Side-chain edits in a minibinder for a Limimaricola FMN-binding protein

The target is a pyridoxamine 5'-phosphate oxidase Alr4036 family FMN-binding domain-containing protein from Limimaricola.

Target sequence: MSDITTLAGLLGLARERITAGLGDRDAAARLPVLATRDAQGWPSARTMVLRGFDARDWTLDIHSDADAAKVLQLTDGPRAAIHVWDAEASLQIRMRAHVVRLPHDEEKGLWEEVPEPARAQYGAVPPPGTPIAAADAWHPNPRPARFAVLRARVLRVELLHVGEIHRRARYEREEGWQGSWLVP

Starting minibinder sequence: DDDDDEFEKLEFAFDAELAKLQDEAGGDGSKAFNALLKEYNKVKKQLRRARKKSGNSDSDSEEIIEKLKQAIERLFLSLYALFEGADPW

Modelled complex:
Amino acid sequence: MSDITTLAGLLGLARERITAGLGDRDAAARLPVLATRDAQGWPSARTMVLRGFDARDWTLDIHSDADAAKVLQLTDGPRAAIHVWDAEASLQIRMRAHVVRLPHDEEKGLWEEVPEPARAQYGAVPPPGTPIAAADAWHPNPRPARFAVLRARVLRVELLHVGEIHRRARYEREEGWQGSWLVP
Amino acid sequence: DDDDDEFEKLEFAFDAELAKLQDEAGGDGSKAFNALLKEYNKVKKQLRRARKKSGNSDSDSEEIIEKLKQAIERLFLSLYALFEGADPW
Repeated sequence: MSDITTLAGLLGLARERITAGLGDRDAAARLPVLATRDAQGWPSARTMVLRGFDARDWTLDIHSDADAAKVLQLTDGPRAAIHVWDAEASLQIRMRAHVVRLPHDEEKGLWEEVPEPARAQYGAVPPPGTPIAAADAWHPNPRPARFAVLRARVLRVELLHVGEIHRRARYEREEGWQGSWLVP
Repeated sequence: DDDDDEFEKLEFAFDAELAKLQDEAGGDGSKAFNALLKEYNKVKKQLRRARKKSGNSDSDSEEIIEKLKQAIERLFLSLYALFEGADPW
């Protein structure tokens, strides 16, 4: 039970809610939105599945097909936003992050842990985003080389808690996560 | 043959995973999930029929069987995404 009337307590609540996304199918943070920038500079956003969270180091892991547009966009520049709306906690969690792909040897170990039926998610032929003449003109061909693990190193957390008093706060990694209150 | 045995193992793994997800969700799927599950089972039946007719390995029979296998894989991914979300999507 984090005390949301303090900056540390409100950040603690955010840590708890994101951690719940790893094990609770109904937790809002299980399905964060990842926003990236495309080649033309437009924001591009999609829902992801939360695969890892280090609450002390503020890193999140997600998985993707290595040939998906989001992976190519992050290779061009790692800047991203990650967003969760947690209606149960009345909490909006906004994260500014650098997202990078993990080294191949770490991905190999994690690939071995993916249940066999779920591996079909990684290996669409032709690759995700490729124009096709009919909606079913593709098939899965799962391969370890198509499995990408993306690690978000969070640089800023901005929280809005909606209650009798709206509480908005911003926390920076460079400032040791101490935080500041902001106008909602 | 060996290719058919490997796909049958994958097909069994698909079925087990779908059953596990349905149990975790309390048994009933959405209208969209149930319609897709019906199509998934229909295509599996078509594959079994196509295999029974394949006495000789000709290119037309092999093409039909391969297309049916791919359709099963795509249908599984759609069913999975309706429960788990879609990492590559």

All structures and binding effects described here are computed predictions, not measurements.

The E84Y variant's engagement with the target likely fades. In the starting design, which serves as the template, E84 on the third helix forms a salt bridge and a backbone hydrogen bond with target R30. The variant has no reliable pose, but tyrosine is uncharged, so losing the salt bridge is a plausible cause.

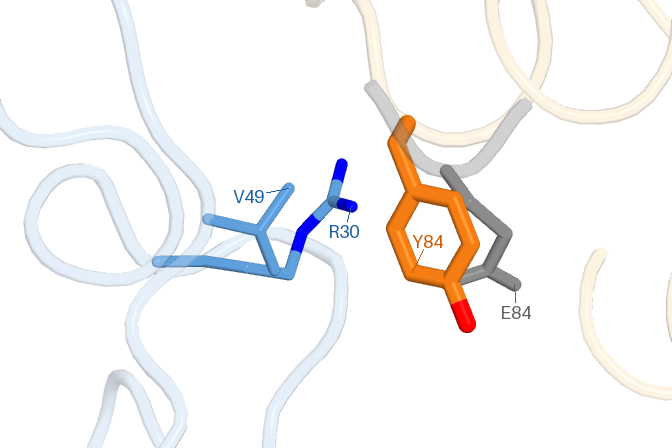
E84Y beside target R30 and V49, with the old side chain gray, the new one orange and target residues blue. The close-ups each come from a single predicted structure, whose polar contacts are dashed; the description keeps to bonds found in a majority of the models.

Introducing L10Q+L77M+A86V is predicted to lower binding sharply. L10, on the first helix, rests against target E116; L77, on the third, nestles among target A120, Q121, W138 and P140; and loop residue A86 only grazes the target. The new complex cannot be placed with confidence. Reshaping the well-enclosed L77 may be costly, but its effect is inseparable from the others.

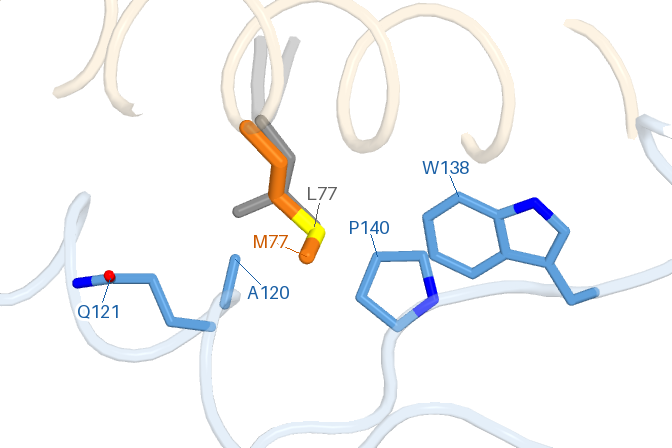
L77M with target A120, Q121, W138 and P140.

After E17K, the predicted affinity is much lower. E17, on the first helix, lies against target P117, and no dependable pose emerges with lysine. That contact alone does not explain the loss, though reversing the charge could disturb the binder's helices or its approach to the target.

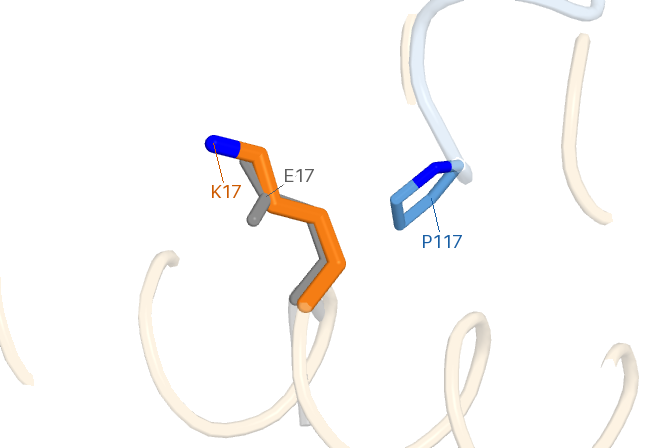
E17K beside target P117.

The L10E+F76Y+E84A combination severely compromises modelled affinity and leaves the binding mode uncertain. It places an acid next to target E116, adds a hydroxyl to the third-helix ring that meets target P117, and removes the charge paired with target R30. Any of these could contribute.

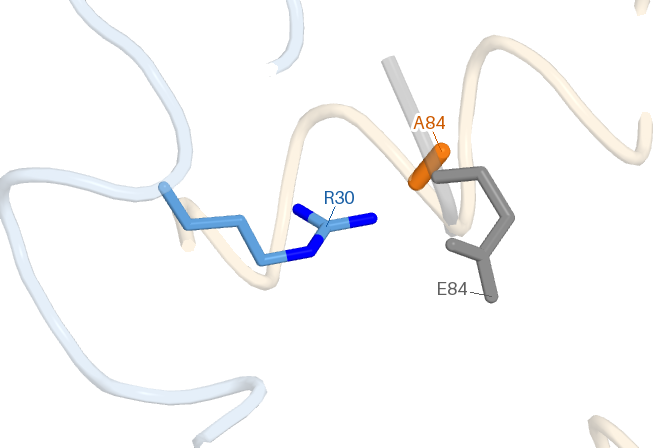
E84A beside target R30, with the variant superimposed on the template's pose.

The F76M variant's engagement with the target likely fades markedly. F76 presses against target P117, whereas the methionine variant finds no trustworthy pose. Aromatic rings pack well on proline, and a flexible chain is probably a poor substitute despite being hydrophobic too.

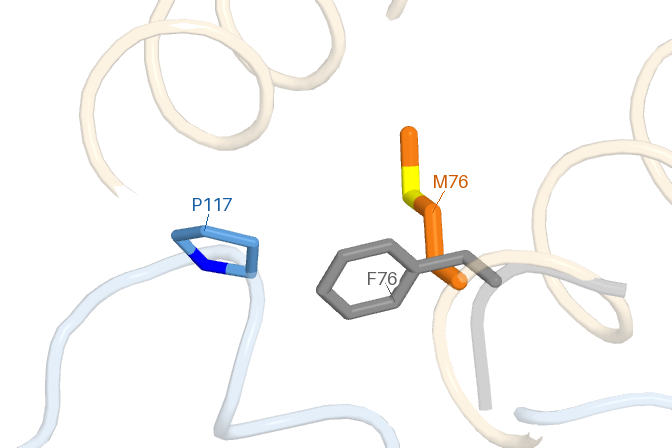
F76M beside target P117.

Introducing Q70N+L77G+A86R is expected to lower binding greatly. The edits shorten the third-helix side chain touching target H139, strip away the leucine's packing around target W138, and put a bulky cation in the loop. Glycine also tends to destabilize helices. With several changes and no reliable pose, the cause remains open.

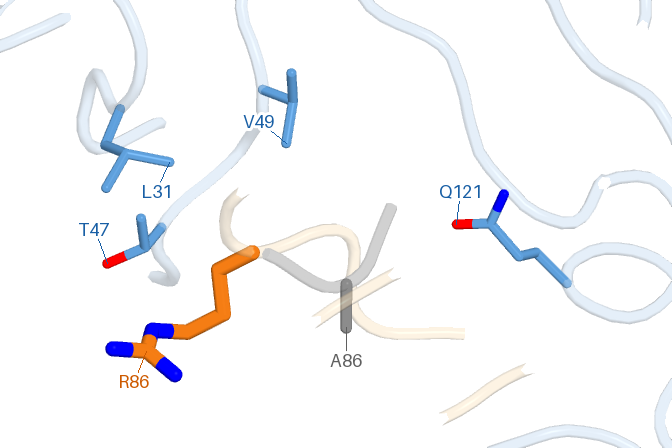
A86R with target L31, T47, V49 and Q121.

After R74Y, the computed affinity is far lower. From the third helix, R74 lies along target D136 and W138 and hydrogen-bonds to the W138 backbone. The variant's pose is unresolved, but a rigid tyrosine probably cannot reproduce arginine's reach, hydrogen bonding and positive charge near an aspartate.

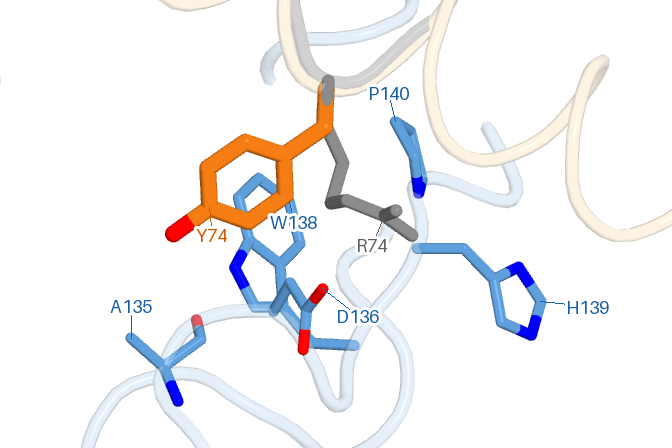
R74Y with target A135, D136, W138, H139 and P140, superimposed on the template's pose.

The E73D+R74V+P88A combination heavily compromises predicted affinity. In the template, E73 on the third helix touches target P140, and P88 in the terminal loop touches target Q121. No convincing complex forms. The result fits a need for arginine at position 74, although the accompanying edits prevent a firm attribution.

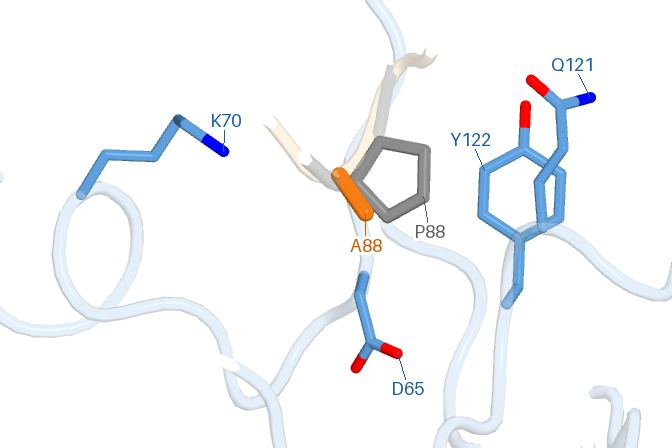
P88A with target D65, K70, Q121 and Y122.

The Q70H variant's engagement with the target likely intensifies, and it becomes the template. Histidine packs against target H139 just as glutamine does. Ring-to-ring contact may give a better fit, though the unchanged partner leaves this as an inference.

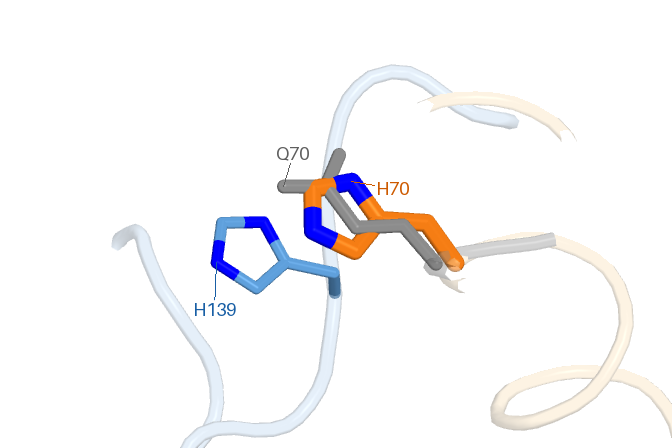
Q70H beside target H139.

Introducing E73Q is predicted to leave binding essentially intact. Glutamine keeps the glutamate's packing on target P140 and adds a hydrogen bond to that residue's backbone, without evident benefit. The charge thus seems dispensable when length is preserved. The template retains E73.

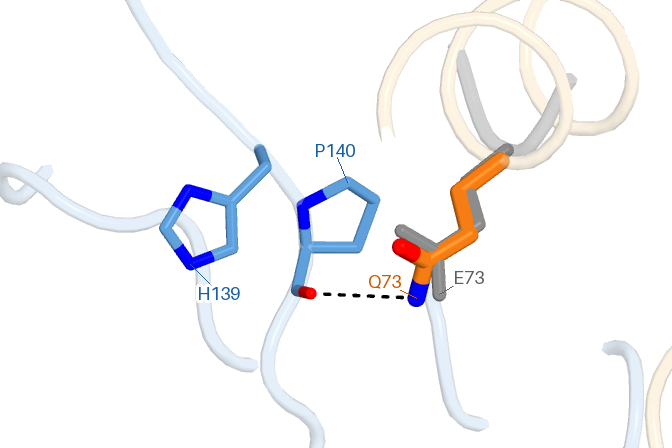
E73Q with target H139 and P140.

After P88N, the predicted affinity is higher, and the edit is carried forward. In the current template, P88 makes a backbone hydrogen bond to target K70. Asparagine instead hydrogen-bonds to target S64 and to the backbones of target D65 and Q121, while resting against D65. Its amide can both donate and accept hydrogen bonds, which probably suits this polar patch better than proline does.

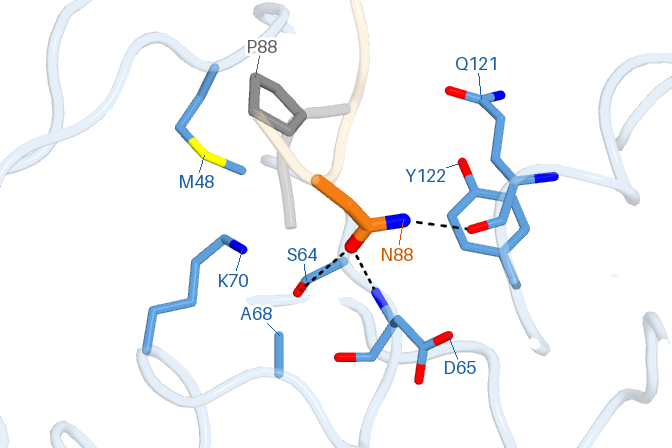
P88N with target M48, S64, D65, A68, K70, Q121 and Y122.

The E63A mutation spares modelled affinity. This third-helix position makes no persistent contact with the target as either residue, consistent with the neutral result. The edit is not kept.

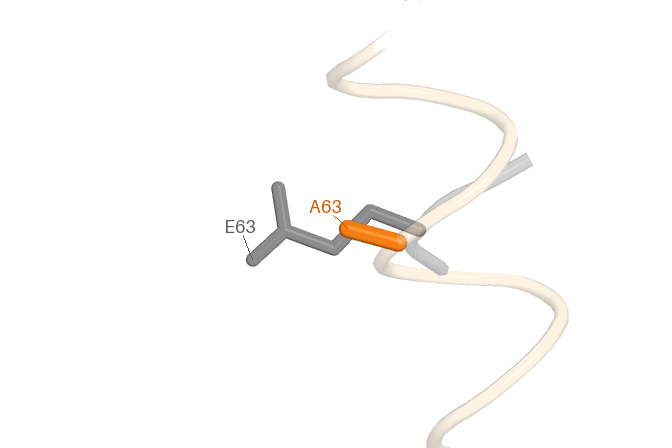
E63A, with no target residue near enough to be drawn.

The W89Q variant's engagement with the target likely remains steady. The binder's last residue trades contact with target T47 for contact with target R46. Nearby, binder D87 loses a backbone hydrogen bond to target Q121, and binder N88 loses its bond to target S64. The tail appears to tolerate some rearrangement, and the template is unchanged.

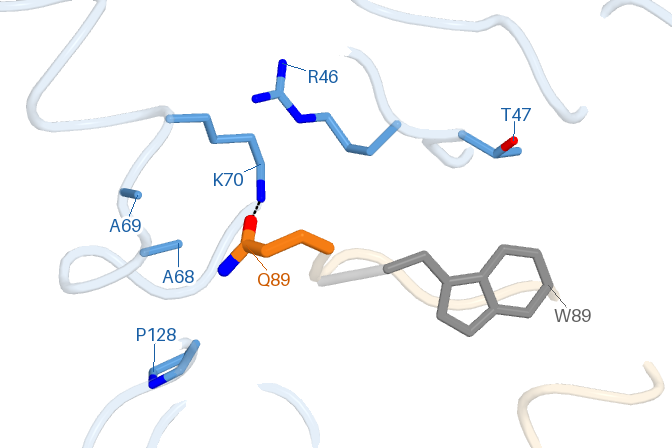
W89Q with target R46, T47, A68, A69, K70 and P128.

Introducing F14V is expected to lower binding. Valine still reaches target P117 from the first helix, but binder E17 no longer does. The smaller, branched residue probably covers the proline less well and may shift the helix. F14 stays.

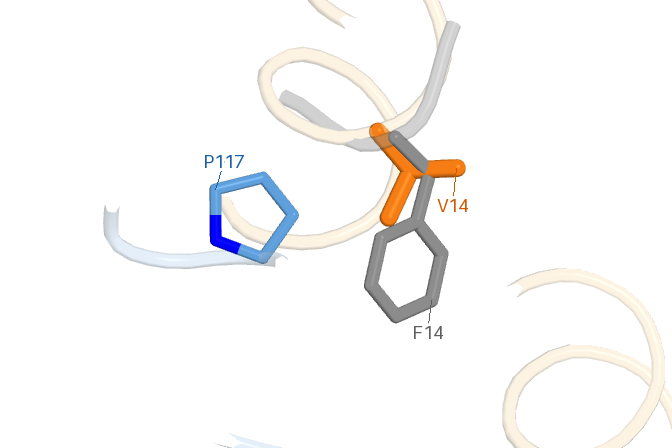
F14V beside target P117.

After K9R+N34K+A86S, the computed affinity is higher, and all three edits enter the template. On the first helix, R9 forms a salt bridge with target E116, where lysine has no lasting contact. Position 34, on the second helix, stays out of the interface, and S86, like alanine, only brushes target T47, V49 and Q121. Binder D87 gains packing on target Q121, while binder N88 loses its bond to target S64. The salt bridge is an appealing explanation, but no variant tests it alone.

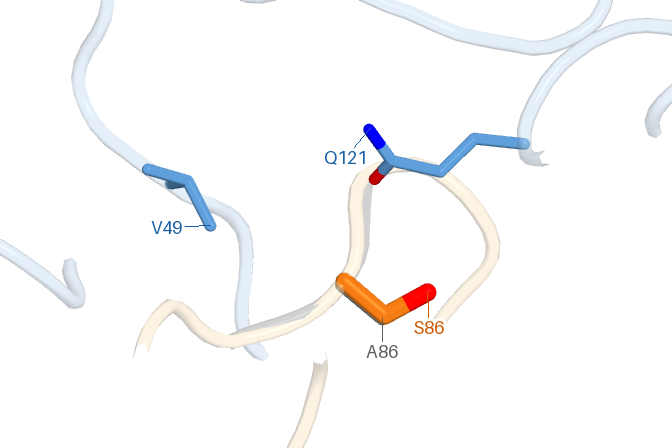
A86S with target V49 and Q121.

The F12A+R51Q+W89Q combination spares predicted affinity and is not adopted. Binder positions 12 and 51, on the first and second helices, make no stable target contact before or after. Q89 keeps the contact with target T47 and adds one with target R46, while binder E84 loses its backbone hydrogen bond to target R30. Again, the terminal tryptophan seems replaceable.

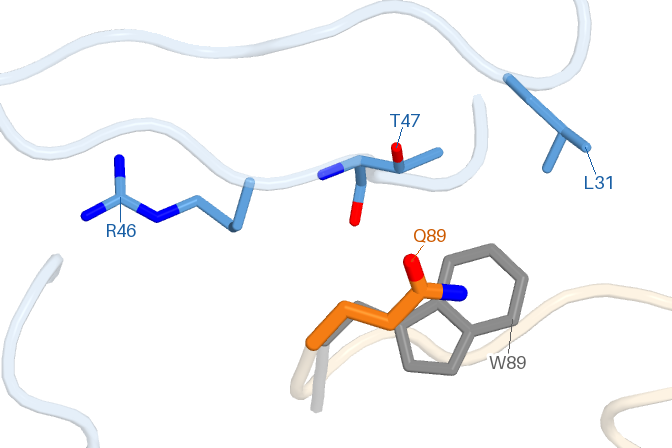
W89Q with target L31, R46 and T47.

The best design overall carries K9R+N34K+Q70H+A86S+P88N. It is predicted to bind far better than the starting design, with a confidently modelled interface.

Final sequence: DDDDDEFERLEFAFDAELAKLQDEAGGDGSKAFKALLKEYNKVKKQLRRARKKSGNSDSDSEEIIEKLKHAIERLFLSLYALFEGSDNW

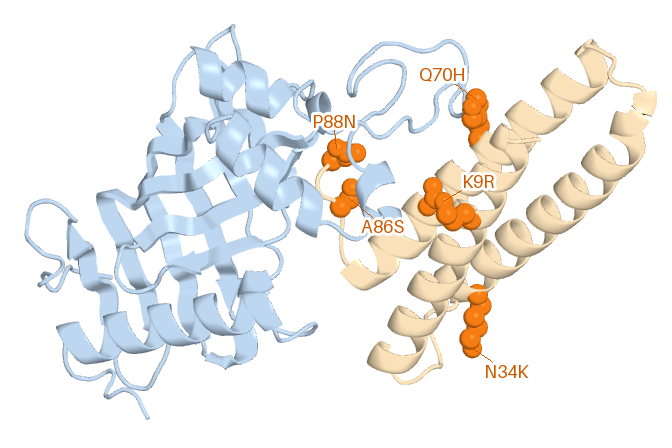
The final complex, with the target pale blue, the binder pale orange and side chains that differ from the start as orange spheres.

The predictions favor a binder that surrounds target P117 with A13, E17 and the aromatic F14 and F76, and sets L77 among target A120, Q121, W138 and P140. Along the target loop from D136 to P140, they favor arginine at binder position 74 and histidine at 70, with either glutamate or glutamine at 73. Complementary charges complete the modelled interface: binder E84 pairs with target R25 and R30, binder D87 with target R51, and binder R9 with target E116, although the last two pairs are not tested individually. Binder position 88 does better with a hydrogen-bonding amide than with proline, while positions 12, 51, 63 and 89 tolerate the substitutions tried.

The predictions argue against replacing F14 or F76 with the non-aromatic residues tried, reversing the charge of E17, or exchanging R74 or E84 for tyrosine. Binder L10 and L77 are also best left alone, though the evidence there comes only from combined edits.